Designing a helical minibinder for a Maestro HEAT-repeat surface

A binder at this site had to cover a strip of hydrophobic side chains while accommodating the asparagine and lysines set among them, polar groups that are costly to bury without a partner. The target was a Maestro/Maestro-like HEAT-repeats domain-containing protein from Euteleostomi, possibly a single domain of it.

Target sequence: MKIKPFLESENDDIRYASILLMGNLSKFGSGEPVFKDQIHNVLVSLLLHLVDPNPQVVKACKFAMRVCAPVVGSEQITAMFQNHLHEDKSLHYGEFINDLTKYLIQDFPGMLNFYHISVIQFFKSNWPEVRAAAAMFIGFLLGNLQQEHFSQLNMATVTKGLVLLLQDSDPVVRAKAAEAMGQFH

Starting binder, 64 residues: MTKEEKLEFLEKLLIKQAKRSAYIVDKIESADDSEEGKITKKDLKDELRNMAEYFDYVVDVLLQ

This is the structural model for those sequences.
């Protein structure tokens, strides 16, 4: 599914439509091996748009993530998405992202290079909520990462990205970048 | 077509497919495969797959 660019559209209706379409297509078995290869890319977008400023986009993200969770191939990730992403349930986002980074390290240790590079692309998102969420993800990833996996991260890229966010116009983004910088050991 | 016209076409297609997919999902959840002459759950799932393939095809054609 080649909808990834539309997930980041400045038009709320386009973001909503792309997320809804992906969720509906995934619900009834369009999750073939090719889709499985792309699920991690889409998951990063959905994860960060759980804090989208448009509440209908947030609702669609929760739906799509619950439906797509089994395709990811982790029982723990599937359970956390299905338990915490109901449309009627308030989400404690920080705790959710922290737990997700632990499960990604445990279940997909070979994907950590992909995840941190993909998330860093959102440091330039048009929405401060998404920029802050991306910084938060990087901070929790660094804080949970075990030494055997440090070589997967490009620390020069991480440091450069976070330093730019320390100069962000949004104070929450600056705070989350500072928290992430505090995880360097 | 210009880059803007290609993007506008894809955005309109995306909205149309999102609405159509919502309708199809609703019909799958209400479908009874035992009824004569009715569209089956398999037929509706095949339409969803065809929609996804068509969207990807149009993206390839217009953005190449």
């Amino acid at each position: 599914m080649k909808i990834k660019p539309f997930l980041e559209s400045e038009n709320d209706d386009i973001r909503y439509a792309s997320i809804l379409l992906m969720g509906n297509l995934s619900k009834f078995g369009s999750g073939e091996p090719v889709f499985k290869d792309q699920i991690h890319n889409v998951l990063v977008s959905l994860l960060l748009h759980l804090v989208d400023p448009n509440p209908q986009v947030v609702k669609a993200c929760k739906f799509a993530m619950r439906v797509c969770a089994p395709v990811v191939g982790s029982e723990q990730i599937t359970a956390m998405f299905q338990n915490h992403l109901h449309e009627d349930k308030s989400l404690h986002y920080g705790e959710f992202i922290n737990d997700l980074t632990k499960y990604l390290i445990q279940d997909f240790p070979g994907m950590l290079n992909f995840y941190h590079i993909s998330v860093i692309q959102f440091f330039k998102s048009n929405w401060p909520e998404v920029r802050a969420a991306a910084a938060m993800f990087i901070g929790f990833l660094l804080g949970n990462l075990q030494q055997e996996h440090f070589s997967q991260l490009n620390m020069a890229t991480v440091t450069k990205g976070l330093v730019l966010l320390l100069q962000d116009s949004d104070p929450v983004v600056r705070a989350k970048a500072a928290e992430a910088m505090g995880q360097f050991h | 077509m210009t880059k803007e016209e290609k993007l506008e076409f894809l955005e309109k297609l995306l909205i149309k497919q999102a609405k159509r997919s919502a309708y199809i999902v609703d019909k799958i959840e209400s479908a009874d495969d035992s009824e004569e002459g009715k569209i089956t759950k398999k037929d509706l799932k095949d339409e969803l797959r065809n929609m996804a393939e068509y969207f990807d095809y149009v993206v390839d054609v217009l953005l190449q």

The binder's first helix ran from target Phe6 and Ile14, past Asn24, to Lys27 and Phe28. Its second helix returned over target Leu25 toward Met1, Lys2 and Ile3. All structures and binding effects described here came from computation, not measurement.

Trial 1 combined Leu7Met and Ala18Met in the binder's first helix, and the predicted effect was positive. Met7 lay against target Phe6 as leucine had, while Met18 kept the contact with target Ala17 and extended to Leu20. The longer side chain plausibly covered more hydrophobic surface, though neither change was tested alone. Both entered the running best.

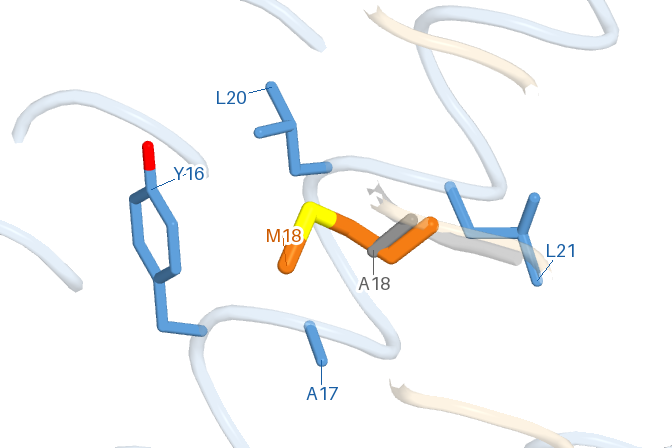
Ala18Met beside target Ala17 and Leu20, with the old side chain gray, the new one orange and target residues blue. Each close-up shows one of several predicted models, with close polar atoms joined by dashes; the text goes by what most predictions agree on, which may be fewer bonds.

Trial 2 paired Glu29Tyr with Asp60Tyr, and the modelled interface deteriorated sharply. The acids had formed salt bridges at opposite ends of the site, Glu29 with target Lys27 and Asp60 with target Lys2. The variant could not be placed reliably on the target, so lost charge and added bulk remained only possible causes.

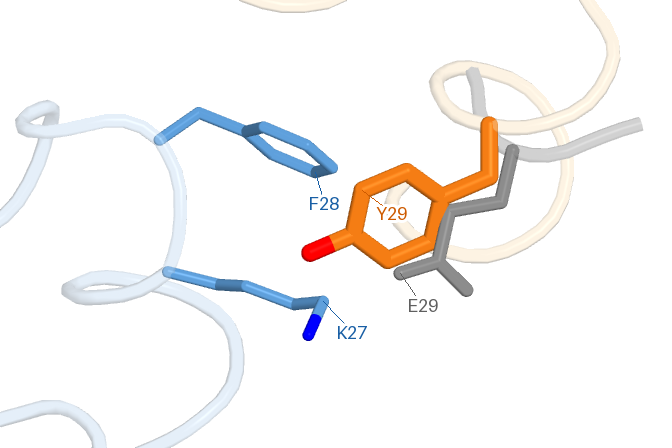
Glu29Tyr near target Lys27 and Phe28, with the variant laid onto the earlier design's pose.

With Glu29Gln and Phe55Tyr in trial 3, the predicted effect was negative. Gln29 still touched target Phe28 but gave up the salt bridge to Lys27. In the second helix, Tyr55 retained target Met1 while losing Ile3 and Phe6, perhaps because its hydroxyl suited that nonpolar patch poorly. New hydrogen bonds to target Ser30 elsewhere did not compensate, and either change could have been responsible.

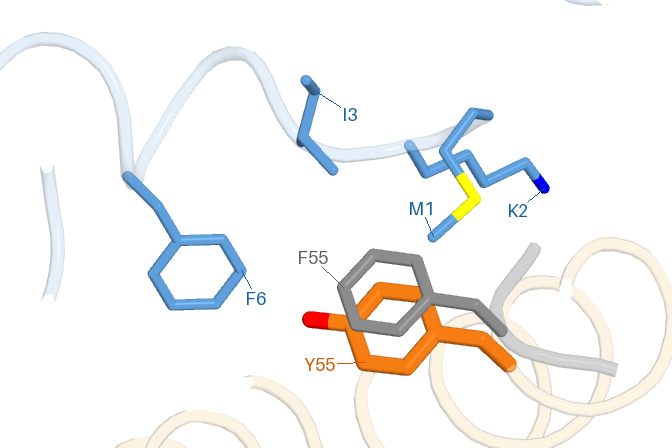
Phe55Tyr with target Met1, Lys2, Ile3 and Phe6.

Trial 4 made the single change Leu14Ile, and the modelled interface improved. Both side chains reached from the first helix to target Phe6, Ala17 and Ser18, so the contacts alone did not explain the gain. Isoleucine branches closer to the backbone and may have filled the same space more snugly. It joined the running best.

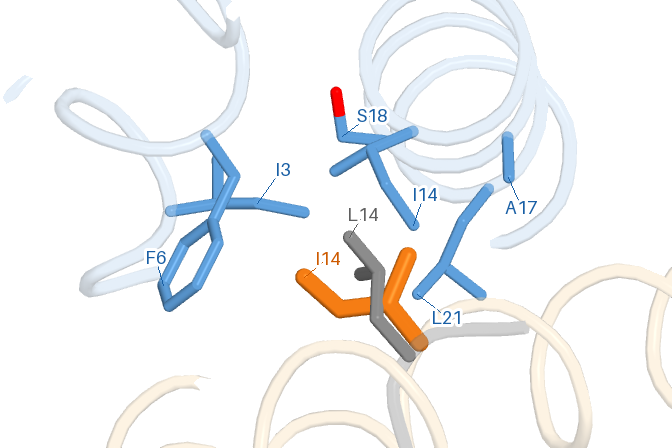
Binder Leu14Ile among target Phe6, Ala17, Ser18 and Leu21.

In trial 5, Glu11Leu had a strongly negative predicted effect. Binder Glu11 had rested against target Phe6 and Ile14, and with leucine no dependable binding arrangement emerged. Despite those hydrophobic neighbours, the position may have needed a side chain whose stem could touch the target while its polar tip stayed in water.

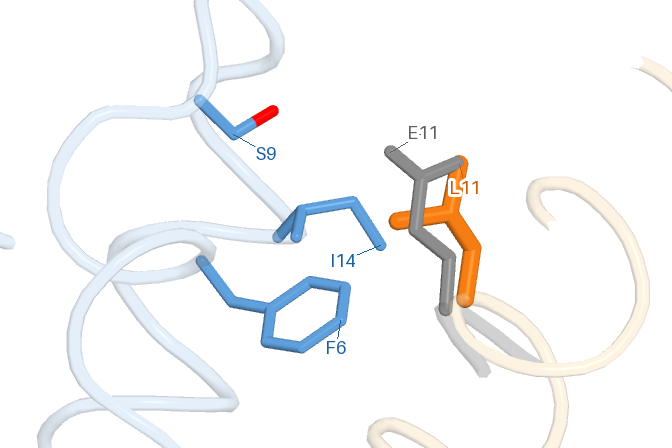
Glu11Leu beside target Phe6, Ser9 and Ile14.

Trial 6 introduced Ile28Arg and Arg49Glu, and the modelled interface deteriorated. Arg28 still met target Phe28, though with a charged side chain replacing a compact hydrophobic one. On the second helix, Arg49 had contacted target Ser30, whereas Glu49 only grazed Pro33. An acid may have been unwelcome near the target loop bearing Glu32, but the two changes were not separated.

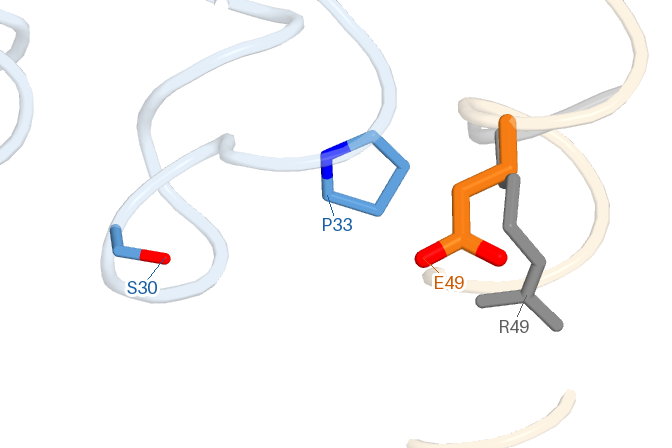
Arg49Glu near target Ser30 and Pro33.

For Glu11Pro with Arg49Gln, in trial 7, the predicted effect was strongly negative. Pro11 kept target Ile14 but lost Phe6, while Gln49 hydrogen-bonded to target Ser30 and touched Glu32. Elsewhere, binder Ile15 parted from target Ile14, and binder Leu48 from target Leu25. Proline cannot donate a backbone hydrogen bond, so distortion of the first helix was a reasonable, unproven explanation.

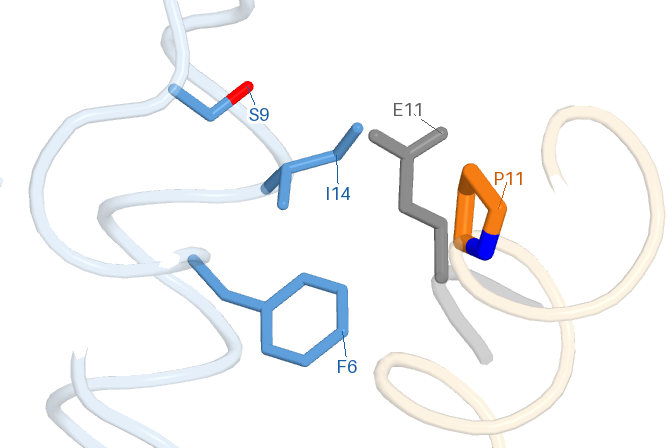
Glu11Pro with target Phe6, Ser9 and Ile14.

Ser21Asn and Asp56Trp came together in trial 8, where the modelled interface deteriorated greatly. Asn21 lacked serine's hydrogen bond to target Asn24. Trp56 gave up aspartate's hydrogen bond to the backbone of target Lys2 and lay instead against Ile3, Met22, Leu25 and Phe35. The binder shifted, and its Ile28 left target Phe28. The new hydrophobic contacts apparently could not repay the loss of the original alignment.

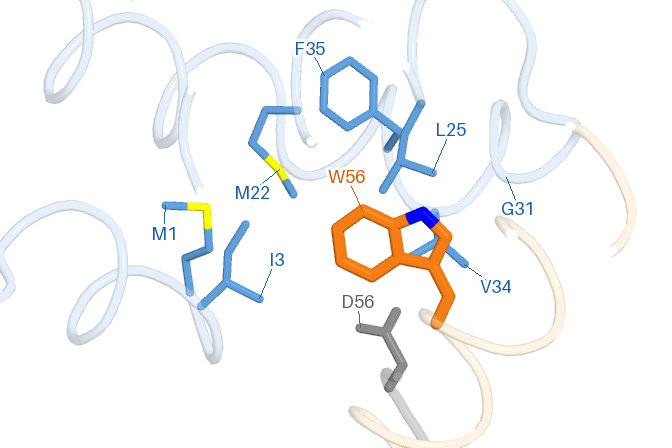
Asp56Trp among target Ile3, Met22, Leu25 and Phe35.

Trial 9 tested Met18Ile, with a large negative predicted effect. Methionine had spanned target Ala17 and Leu20, whereas isoleucine met Leu20 and Leu21, and binder Ser21 no longer nestled against target Asn24. A flexible, unbranched chain probably fitted here better than one with bulk close to the helix.

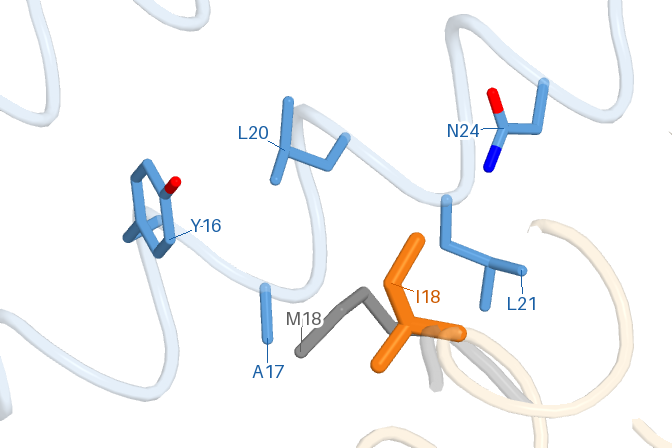
Met18Ile beside target Ala17, Leu20, Leu21 and Asn24.

Trial 10 placed Leu48Ile and Phe55Ile in the second helix, and the modelled interface deteriorated. Position 48 stayed on target Leu25, but Ile55 touched Leu21 in place of target Met1, Ile3 and Phe6. As in trial 3, this suggested that a plain aromatic ring suited that patch, although each trial carried a second change.

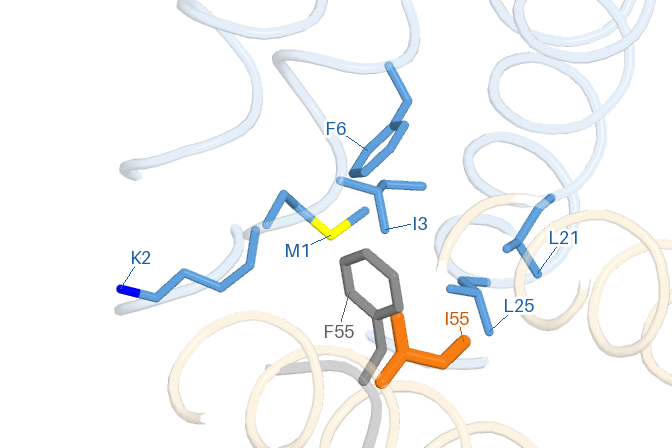
Phe55Ile with target Met1, Ile3, Phe6 and Leu21.

Asp60Ala, in trial 11, left the modelled interface about as good as before. Alanine lost the salt bridge to target Lys2 and scarcely reached that residue. The charge pair therefore seemed to contribute little, as is common when water competes for both partners. The running best kept Asp60.

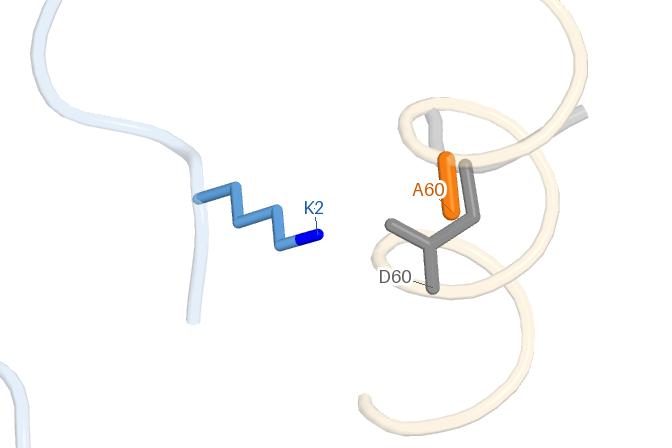
Asp60Ala next to target Lys2.

Trial 12 joined Ile15Thr to Asp60Asn, and the predicted effect was strongly negative. Binder Ile15 had covered target Ile14 and Asp60 had paired with target Lys2, but the variant's placement was too uncertain to assign contacts. Because alanine had been tolerated at position 60, suspicion fell on the smaller, more polar Thr15, without clearing Asn60.

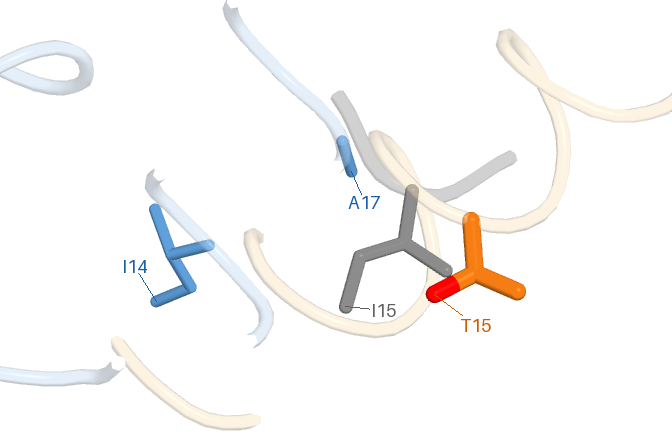
Ile15Thr near target Ile14 and Ala17.

When trial 13 reversed a charge with Glu11Lys, the modelled interface deteriorated. Lysine touched target Phe6 and Ile14 just as glutamate had, so the contacts offered no explanation. The setback was milder than with leucine, consistent with a preference for a long side chain with a polar tip, ideally an acidic one.

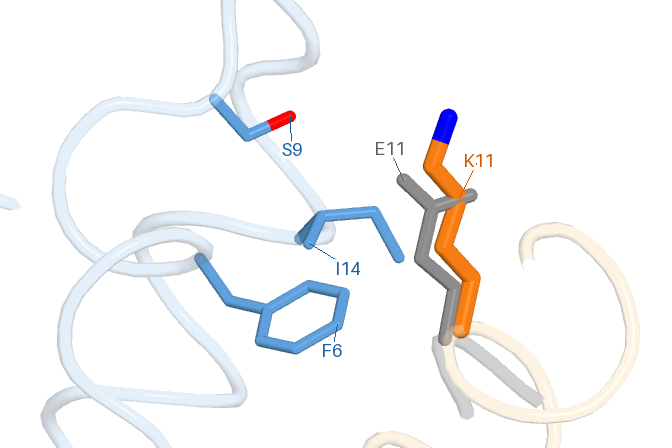
Glu11Lys alongside target Phe6, Ser9 and Ile14.

Trial 14 combined Val25Asn and Ala52Gly, for a positive predicted effect. Valine had leaned on target Asn24, Lys27 and Phe28. Asn25 kept Phe28 and hydrogen-bonded to the backbone of target Asn24, a residue that also gained a hydrogen bond from the backbone of binder Met18. Position 52 only brushed target Leu25 before and after. Better polar pairing may have helped, or glycine may have allowed a closer approach. Both changes were carried forward.

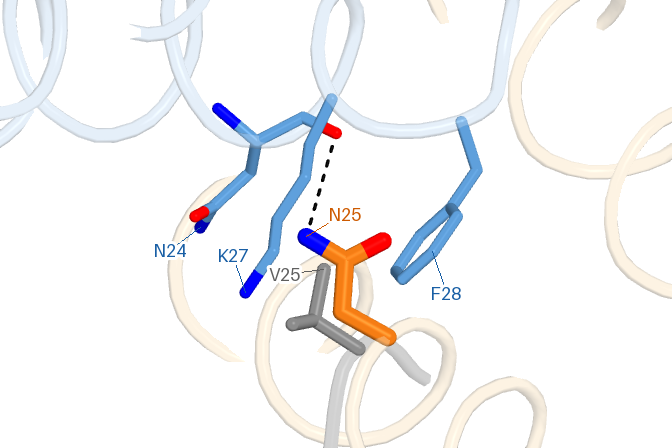
Val25Asn with target Asn24, Lys27 and Phe28.

After Met7Gln and Ile15Ala in trial 15, the modelled interface deteriorated sharply. Gln7 made only glancing contact with target Phe6, and Ala15 lost target Ile14 and hardly reached Ala17. Both changes withdrew hydrophobic cover from the same end of the site, which likely accounted for the result.

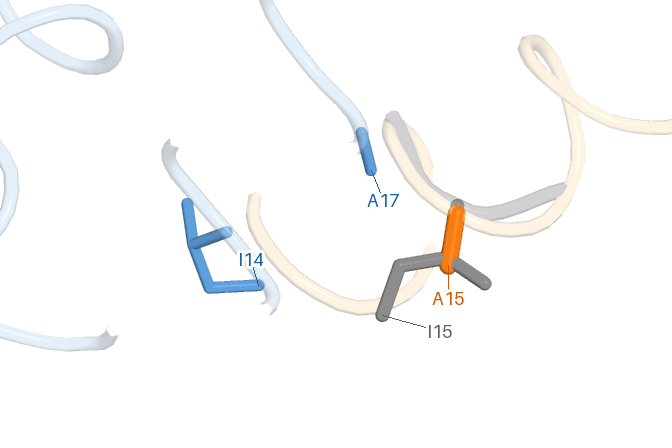
Ile15Ala beside target Ile14 and Ala17.

Trial 16 brought in Ile28Phe and Gly52Phe, and the predicted effect was roughly neutral. Binder position 28 moved from target Phe28 to Lys27, while Phe52 reached target Met1, Phe28, Val34, Phe35 and Gln38. However, binder Met18 lost its backbone hydrogen bond to target Asn24, and binder Asn25 and Glu29 left target Phe28. Gains and losses seemed to cancel, and the running best stood.

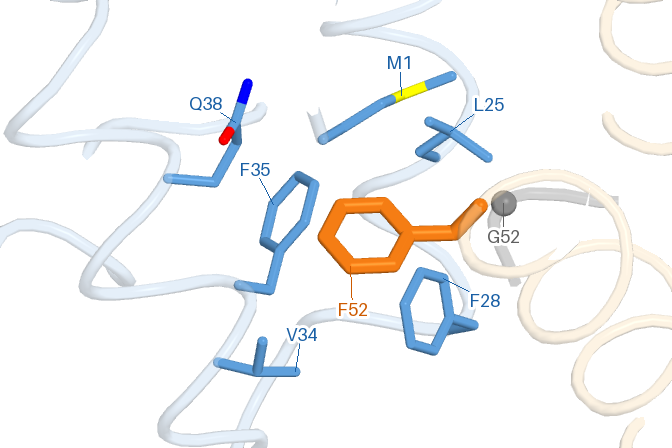
Gly52Phe among target Met1, Phe28, Val34, Phe35 and Gln38.

In trial 17, Ile14Val and Leu48Met had a strongly negative predicted effect. Val14 still met target Phe6, Ala17 and Ser18, with less bulk, and Met48 spread from target Leu25 to Asn24 and Phe28. The hydrogen bonds from binder Met18 and Asn25 to target Asn24 disappeared. Methionine may have crowded that polar cluster, or valine may have underfilled its space. Neither change was kept.

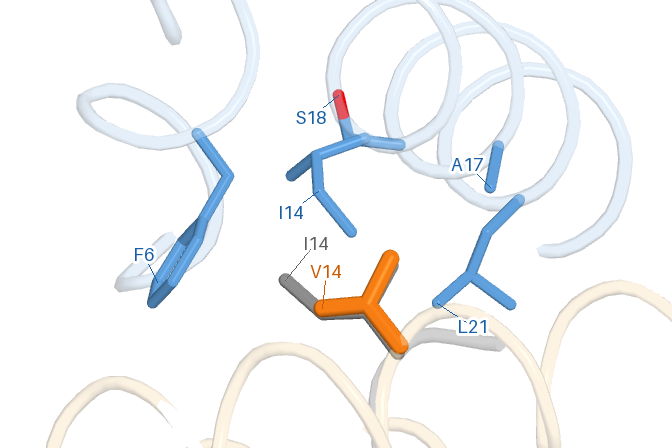
Binder Ile14Val with target Phe6, Ala17, Ser18 and Leu21.

The best design overall came from trial 14 and carried Leu7Met, Leu14Ile, Ala18Met, Val25Asn and Ala52Gly. Its interface was modelled with confidence and predicted to be far better than that of the starting binder.

Final sequence: MTKEEKMEFLEKLIIKQMKRSAYINDKIESADDSEEGKITKKDLKDELRNMGEYFDYVVDVLLQ

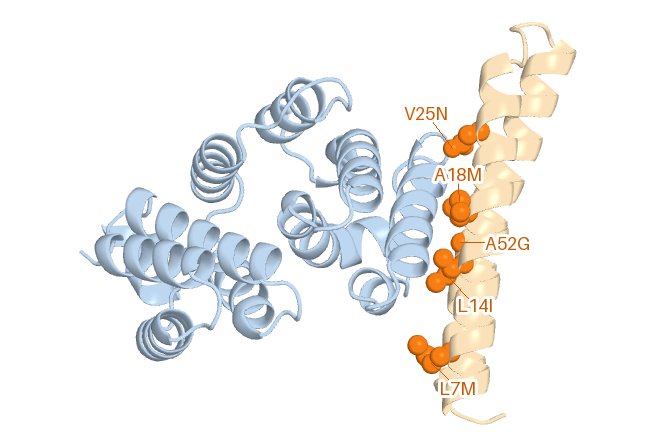
The final complex, with the target pale blue, the binder pale orange and side chains that differ from the start as orange spheres.

The predictions favored closely fitted hydrophobic cover from the first helix: binder Met7 on target Phe6, binder Ile14 against target Phe6, Ala17 and Ser18, binder Ile15 on target Ile14, and unbranched Met18 across target Ala17 and Leu20. Glutamate was preferred at binder position 11. Around target Asn24 they favored small hydrogen-bonding partners, binder Ser21 and Asn25, followed by Ile28 on target Phe28 and Glu29 opposite target Lys27. On the second helix they favored Leu48 on target Leu25, Phe55 over target Met1, Ile3 and Phe6, and Asp56 at the backbone of target Lys2. The preferences at binder positions 11, 14 and 18 rested on single changes, as did the tolerance for alanine at 60, while the rest were inferred from pairs.

The same predictions argued against leucine, lysine or proline at binder position 11, a small or polar residue at 15, isoleucine at 18, and changes that disturbed the hydrogen bonds around target Asn24. Larger side chains that reached more of the target brought no predicted gain when those bonds were lost.